# Antibody substitutions against a Brachymonas DUF302 protein

The target is a DUF302 domain-containing protein from Brachymonas. Its site is largely helical, with adjoining loops, and is rich in arginine and lysine.

Target: MPLPSYALTVELQRPLSAALADVRQALEAEGLQILHVVELQEGLMPQAPAQQLLALWAPPLADAMQAEPQLGALLPLGAYVVAVAPNHTHVALQDPMLLAAQTRNREVHKACKTLYVSLRRVVDRLMLGPPITF

Starting antibody Fv: VH: EVQLEESGPELVKPGASVKISCKASGYTITDYDMNWLRQKPGQGLEWIGWVFGGETKYNEKFKDKATLTADTSSSIVYMHLSSLTSDDNAVYFCTRDQGNLILLYWGEGTLLTVSS VL: DILMTQTPLSLPVSLGDQASISCRSSQSLLYSNGNNYLEWYLQKPGQSPTLLIYKASNQLSGVPDRFSGSGSGTDFTLKISRVEAEDLGVYYCFQSKQEPLTFGAGTKLEVK

This is the structural model for those sequences.
């Protein structure tokens, strides 16, 4: 069987600062919050490119944690945004279905599936722009 | 409104395979999982598995018997059953989780008869 | 795996009687969120199951008030206060807590 993907990814043809604005806007549009931004300082990652690590939250995770408190060890959801070139930014969003694979708990499965749908829509917004209205 | 339309009854010989379909309408099939269950004559219900987007999960009992797939462009979910025997005689249901762990929407069932 | 045990397996009644069906699970269906993940379904002859009660005690919209569910943990009860002809069929309890999803063997409600 192929290895499961741990990330939903998209390549944006724009600088890091513009890509981050687009990522924040897309996340908020789909009901996700950025709880914290982690800046990797020079001593933690030598020769690091321009980048940000994001800690993500969404309401379904509260329901999952109430049903399985140990899930908190795997949270919050992560995202990584990194400049590959001056007008090329890589975005990676953690795939919540990998969390679902760790348990038989159906509340956790439900939350992960809901989040997966939301994150797919985030990727779509980033790739295609806002939904076209006819 | 959500509707699940299963393929018609199947009469097959032992050792054959069959592919049962469930056409979904009224929603986007990649947003919810589709479950399959079976009910042998005069007996209760058994969960076979689900398909969600490109992912599948099987009851261990059925992992060598059933294969679930989805064609998102046509909104049809399929269940392939292999190496059929009379033990596989049953009505097979597709059913959608409403997203709150409740199997609310059910197909009408597909009768499978395996006879020599 | 969670084993679901229903009693009785056959329940003959006169129309207008009260009916009571018991369901016991081999493991608690309660999560720390306070919900019991047990559902009740009715299957009429030749039909697909239809949902009556979800999360042990919540009546689905459109289900008559004569149906009520109760219980917590491992012991659950479905009651029908005044049985009508349309209530006849097989009742199943179902646990939605964890995979594999499992059902009770069913209780056939029939006129004696």
């Amino acid at each position: 069987m192929p290895l499961p993907s741990y990330a939903l990814t998209v390549e944006l043809q724009r600088p890091l600062s513009a890509a981050l604005a687009d990522v924040r806007q897309a996340l908020e549009a789909e009901g996700l919050q950025i709880l914290h931004v982690v800046e990797l300082q020079e001593g933690l990652m030598p020769q690091a490119p321009a980048q940000q690590l994001l800690a993500l939250w969404a309401p379904p995770l509260a329901d999952a944690m109430q049903a399985e408190p140990q899930l908190g060890a795997l949270l919050p959801l992560g995202a990584y945004v990194v400049a590959v070139a001056p007008n090329h930014t890589h975005v990676a969003l953690q795939d919540p279905m990998l969390l679902a694979a760790q348990t038989r708990n159906r509340e956790v499965h439900k939350a992960c599936k809901t989040l997966y749908v939301s994150l797919r829509r985030v990727v779509d917004r980033l790739m295609l722009g806002p939904p076209i209205t006819f | 409104e959500v509707q699940l339309e299963e393929s018609g009854p199947e009469l097959v010989k032992p050792g054959a395979s069959v592919k049962i379909s469930c056409k979904a309408s009224g929603y986007t099939i990649t947003d919810y999982d589709m479950n399959w269950l079976r009910q042998k004559p005069g007996q209760g219900l058994e969960w076979i598995g689900w398909v969600f987007g490109g992912e599948t999960k099987y009851n261990e009992k059925f992992k060598d018997k059933a294969t679930l797939t989805a064609d998102t462009s046509s909104s049809i979910v399929y269940m392939h059953l292999s190496s059929l025997t009379s033990d596989d005689n049953a009505v097979y249901f597709c059913t959608r989780d409403q997203g709150n762990l409740i199997l609310l929407y059910w197909g009408e069932g597909t009768l499978l008869t395996v006879s020599s | 795996d969670i084993l679901m045990t229903q009693t009785p397996l056959s329940l003959p009644v006169s129309l207008g009687d009260q009916a009571s069906i018991s369901c016991r699970s081999s493991q608690s269906l309660l999560y720390s969120n306070g919900n019991n993940y047990l559902e009740w379904y009715l299957q009429k002859p030749g039909q697909s199951p239809t949902l009556l009660i979800y999360k042990a005690s919540n009546q689905l919209s459109g289900v008559p008030d004569r149906f009520s569910g109760s219980g917590s943990g491992t012991d659950f009860t479905l009651k029908i206060s005044r049985v009508e002809a349309e209530d006849l069929g097989v009742y199943y309890c179902f646990q939605s807590k964890q995979e594999p999803l499992t059902f009770g063997a069913g209780t056939k409600l029939e006129v004696k």

All structures and binding outcomes here come from computation, not measurement. Numbering is sequential along each chain. Binder residues are marked VH or VL, and the rest belong to the target.

## Leucine in place of VL Gln98

Is this design a worse binder than the starting one?

Prediction: No, it binds far better, and the leucine stays.

In CDR-L3, glutamine rests against Arg104, while leucine also reaches Asn105. VH Leu101 loses its contacts with Arg106, Glu107 and Lys110. These shifts do not readily explain so large a gain.

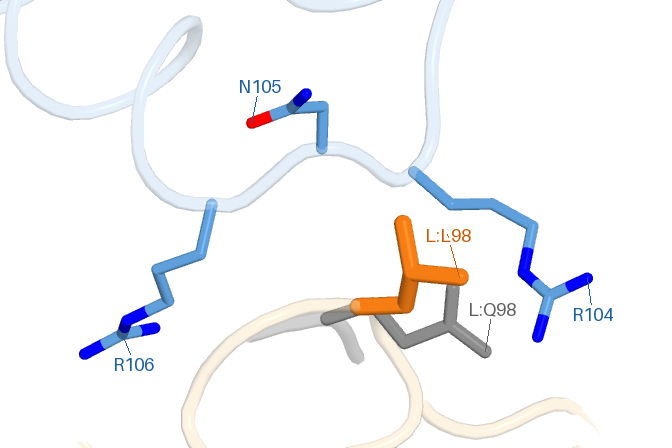
Leucine (orange) in place of VL Gln98 (gray), with target Arg104, Asn105 and Arg106 (blue). These views use one predicted model apiece and draw its polar contacts as dashes; the description keeps to bonds found in a majority of the models.

## Tyrosine in place of VH Glu55

Is binding lower or higher after this substitution?

Prediction: Higher, so it is carried forward.

The CDR-H2 glutamate has no lasting contact. Tyrosine hydrogen-bonds to Asp95 and lies against Met97 and Tyr116, probably suiting a hydrophobic patch with an acidic edge.

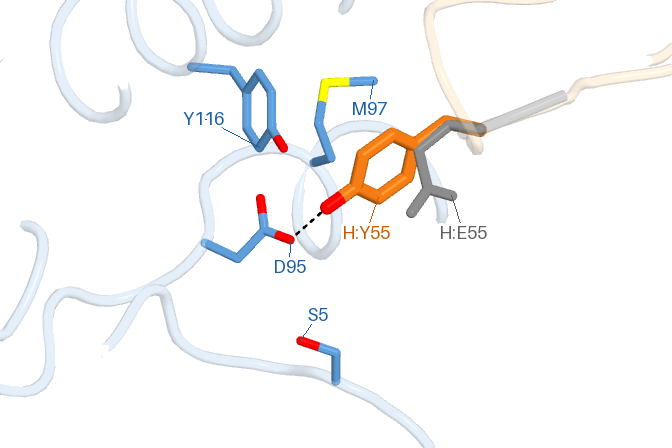
Tyrosine in place of VH Glu55, with target Asp95, Met97 and Tyr116.

## Isoleucine in place of VL Leu101

Should I prioritize making this design?

Prediction: No particular reason; binding is essentially unchanged. Leucine stays.

Both isomers touch Arg106 from CDR-L3. VH Leu101 regains its lost contacts, without evident benefit.

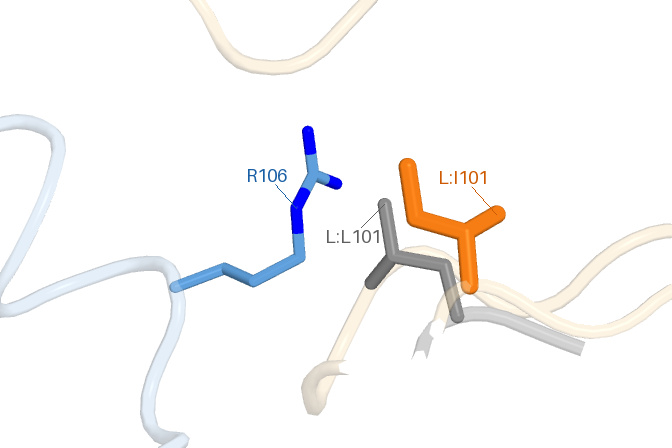
Isoleucine in place of VL Leu101, with target Arg106.

## Tyrosine in place of VL Glu99

Does this bind worse than the best design so far?

Prediction: No, it binds better, and the tyrosine is kept.

Both CDR-L3 residues contact Arg104 and His109 and share a backbone hydrogen bond with Arg104. Tyrosine gives up a hydrogen bond to His109 but adds another to Arg104 and reaches Arg106. Its broad ring may support these side chains better, though contacts also shift elsewhere, with VH Ile102 meeting Arg106.

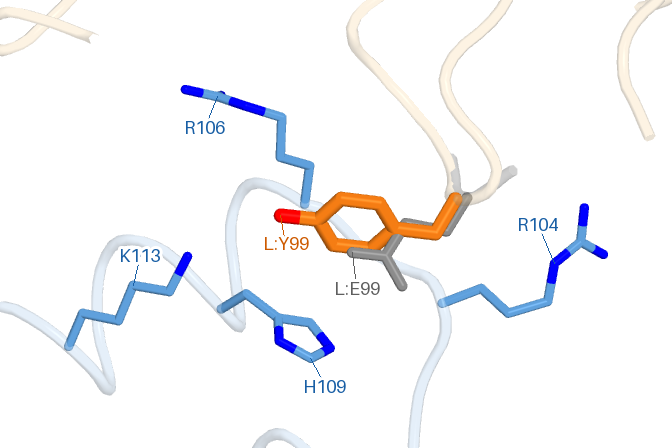
Tyrosine in place of VL Glu99, with target Arg104, Arg106 and His109.

## Glutamine in place of VL Tyr99

Does binding fall or rise?

Prediction: It falls sharply, so tyrosine remains.

Glutamine preserves the backbone hydrogen bonds with Arg104 but loses the packing against Arg104, Arg106 and His109, suggesting that the ring matters. A salt bridge from VH Asp97 to Arg106 also disappears.

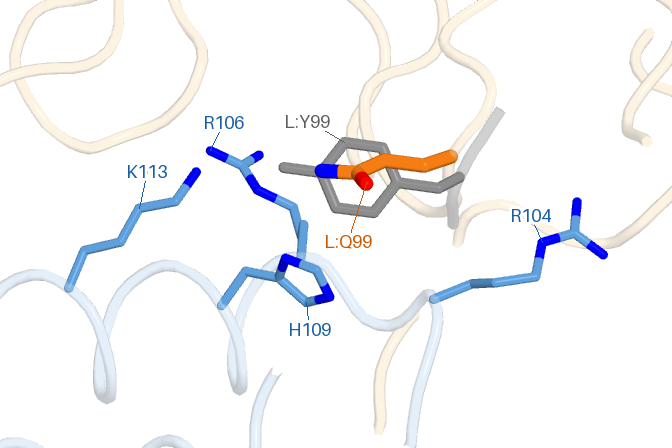
Glutamine in place of VL Tyr99, with target Arg104, Arg106 and His109.

## Tryptophan in place of VL Ser96

Does this substitution deserve priority?

Prediction: No, binding falls. Serine stays.

Serine in CDR-L3 only grazes Arg106. Tryptophan presses against it, but VL Leu98 loses contact with Arg104, and VH Tyr55 with Pro4. The added bulk may disturb the fit.

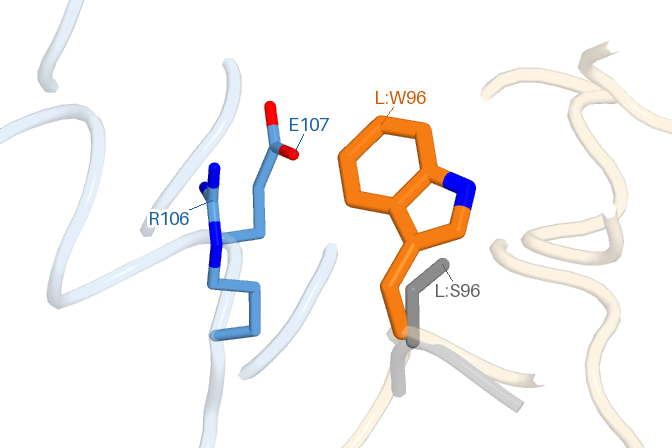
Tryptophan in place of VL Ser96, with target Arg106 and Glu107.

## Leucine in place of VL Tyr31

Is this a weaker binder than the best design so far?

Prediction: No, it is stronger, and the leucine is carried forward.

The CDR-L1 tyrosine touches Ala67, Asn105 and Glu107, hydrogen-bonding to Asn105. Leucine touches only Glu107. However, VL Ser32 now meets Pro69, and backbone hydrogen bonds link VL Asn33 to Gln66 and VL Ser96 to Arg106. A smaller side chain may let its neighbours settle closer.

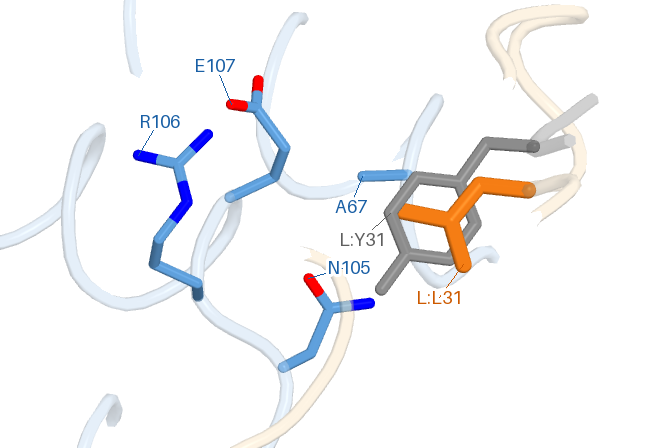
Leucine in place of VL Tyr31, with target Ala67, Asn105 and Glu107.

## Arginine in place of VH Asp97

Is binding lower or higher with this charge reversal?

Prediction: Much lower. Aspartate is retained.

The CDR-H3 aspartate has only marginal contact with Arg106 at this stage. The variant cannot be placed reliably, so its contacts are unknown, but repulsion from the basic site is plausible.

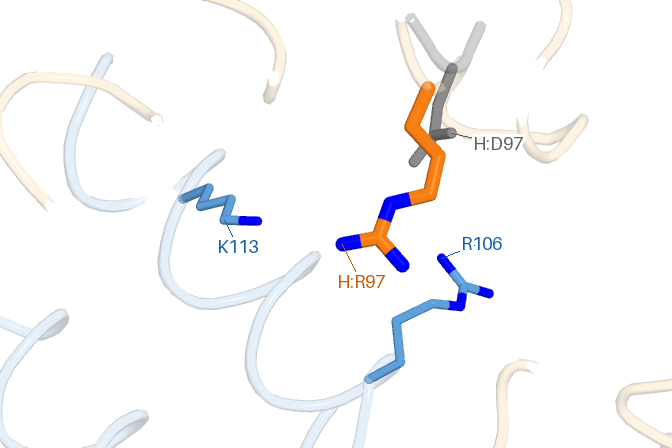
Arginine in place of VH Asp97, overlaid on the earlier design's pose, with target Arg106 and Lys113.

## Isoleucine in place of VL Ser96

Should I favor this design when choosing what to make?

Prediction: No, binding drops, and serine is kept.

Isoleucine still touches Arg106 but lacks the backbone hydrogen bond seen with serine. As with tryptophan, the position may have too little room.

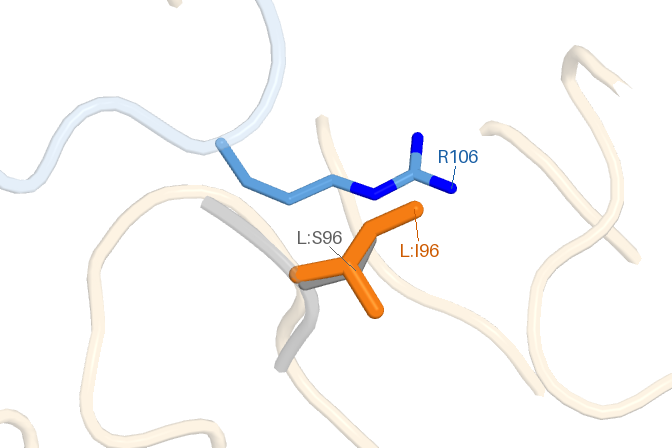
Isoleucine in place of VL Ser96, with target Arg106.

## Tyrosine in place of VH Asp31

Does this weaken the best design so far?

Prediction: No, it binds about the same. Aspartate stays.

Salt bridges from CDR-H1 to Arg120 and Arg121 give way to packing against Val117 and Arg120, apparently an even trade.

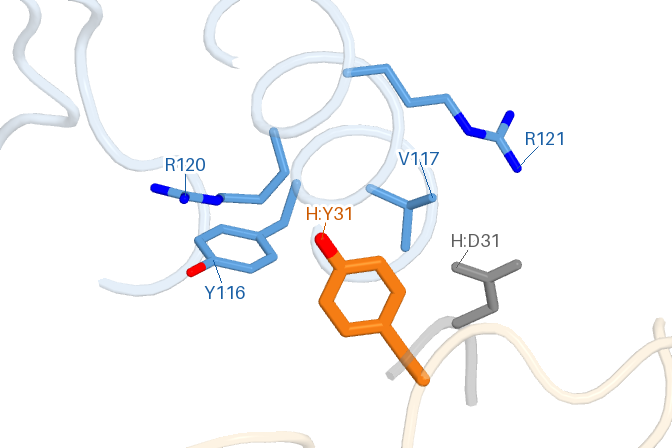
Tyrosine in place of VH Asp31, with target Val117, Arg120 and Arg121.

## Glutamine in place of VL Leu98

Does restoring the original residue lower or raise binding?

Prediction: Neither; it is essentially the same. Leucine remains.

Glutamine keeps contact with Arg104 but loses Asn105. Elsewhere, VL Asp1 gains a salt bridge to Arg104, and VL Leu31 parts from Glu107. Leucine's earlier advantage may depend on surroundings that have since changed.

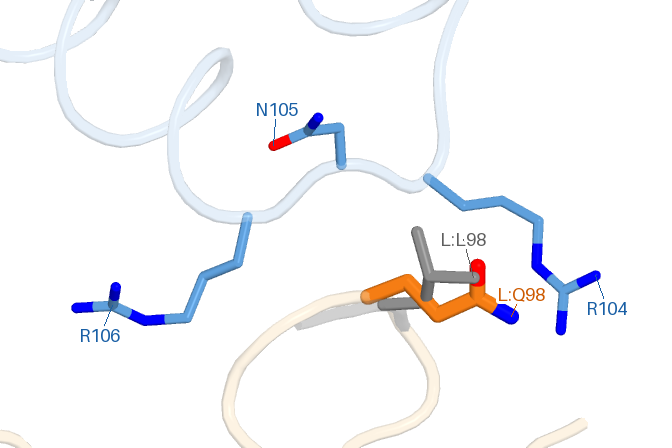
Glutamine in place of VL Leu98, with target Arg104, Asn105 and Arg106.

## Glutamate in place of VL Tyr37

Is this substitution worth prioritizing?

Prediction: No, binding declines, so tyrosine stays.

The CDR-L1 tyrosine lies against Glu107. Glutamate forms a salt bridge with Arg106 but brings its negative charge near Glu107, and the loop loses contacts with Gln66 and Pro69. These costs probably outweigh the bridge.

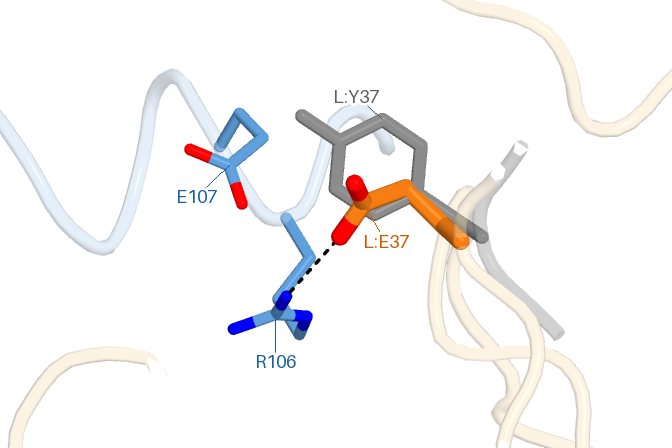
Glutamate in place of VL Tyr37, with target Arg106 and Glu107.

## Asparagine in place of VH Asp31

Is binding worse than in the best design so far?

Prediction: No, it is about equal. Aspartate is kept.

Asparagine replaces the salt bridges with a hydrogen bond to Arg120 and contact with Val117. Charge seems dispensable here.

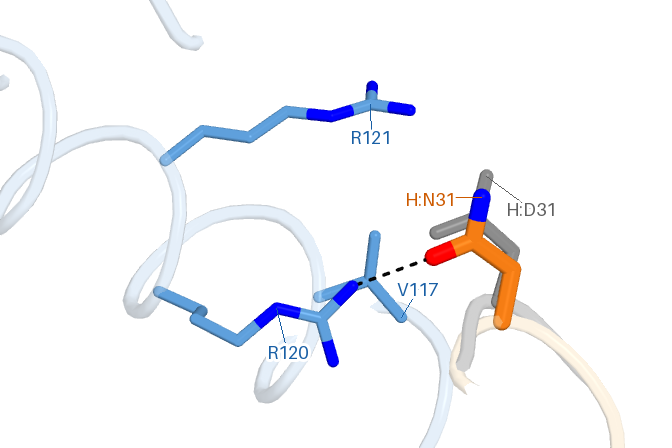
Asparagine in place of VH Asp31, with target Val117, Arg120 and Arg121.

## Asparagine in place of VH Asp33

Is binding lower or higher in this design?

Prediction: Far lower, so aspartate remains.

The CDR-H1 aspartate sits against Lys113 in a salt bridge. No dependable arrangement emerges for the variant. Since asparagine is similar in size, the lost charge is the likely cause.

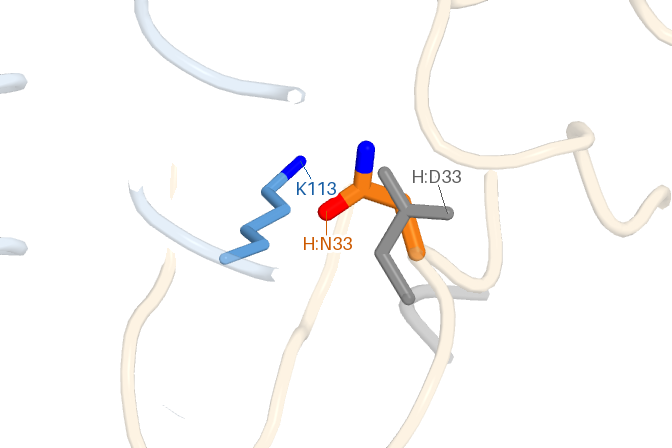
Asparagine in place of VH Asp33, overlaid on the earlier design's pose, with target Lys113.

## The resulting design and what the target wants

The best design has tyrosine in place of VH Glu55 and VL Glu99, and leucine in place of VL Tyr31 and VL Gln98. It is predicted to bind far better than the start, with a confidently modelled interface.

Final sequence: VH: EVQLEESGPELVKPGASVKISCKASGYTITDYDMNWLRQKPGQGLEWIGWVFGGYTKYNEKFKDKATLTADTSSSIVYMHLSSLTSDDNAVYFCTRDQGNLILLYWGEGTLLTVSS VL: DILMTQTPLSLPVSLGDQASISCRSSQSLLLSNGNNYLEWYLQKPGQSPTLLIYKASNQLSGVPDRFSGSGSGTDFTLKISRVEAEDLGVYYCFQSKLYPLTFGAGTKLEVK

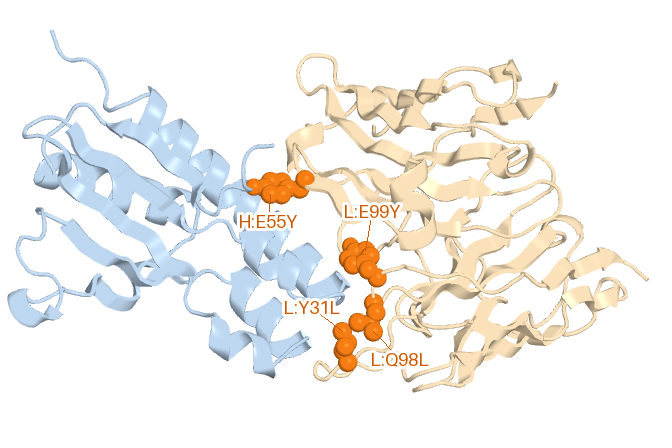
The final complex, with the target pale blue, the binder pale orange and the substituted side chains as orange spheres.

The predictions favor tyrosine at VH 55, against Asp95, Met97 and Tyr116, and at VL 99, against Arg104, Arg106 and His109. They also favor aspartate at VH 33, facing Lys113, and at VH 97, near Arg106. Leucine is preferred over tyrosine at VL 31, and a small serine at VL 96.

VH 31, VL 101 and, in the final background, VL 98 tolerate the alternatives tried. The predictions argue against neutralizing VH Asp33, reversing the charge of VH Asp97, enlarging VL Ser96, removing the ring of VL Tyr99, or placing an acid at VL 37 beside Glu107.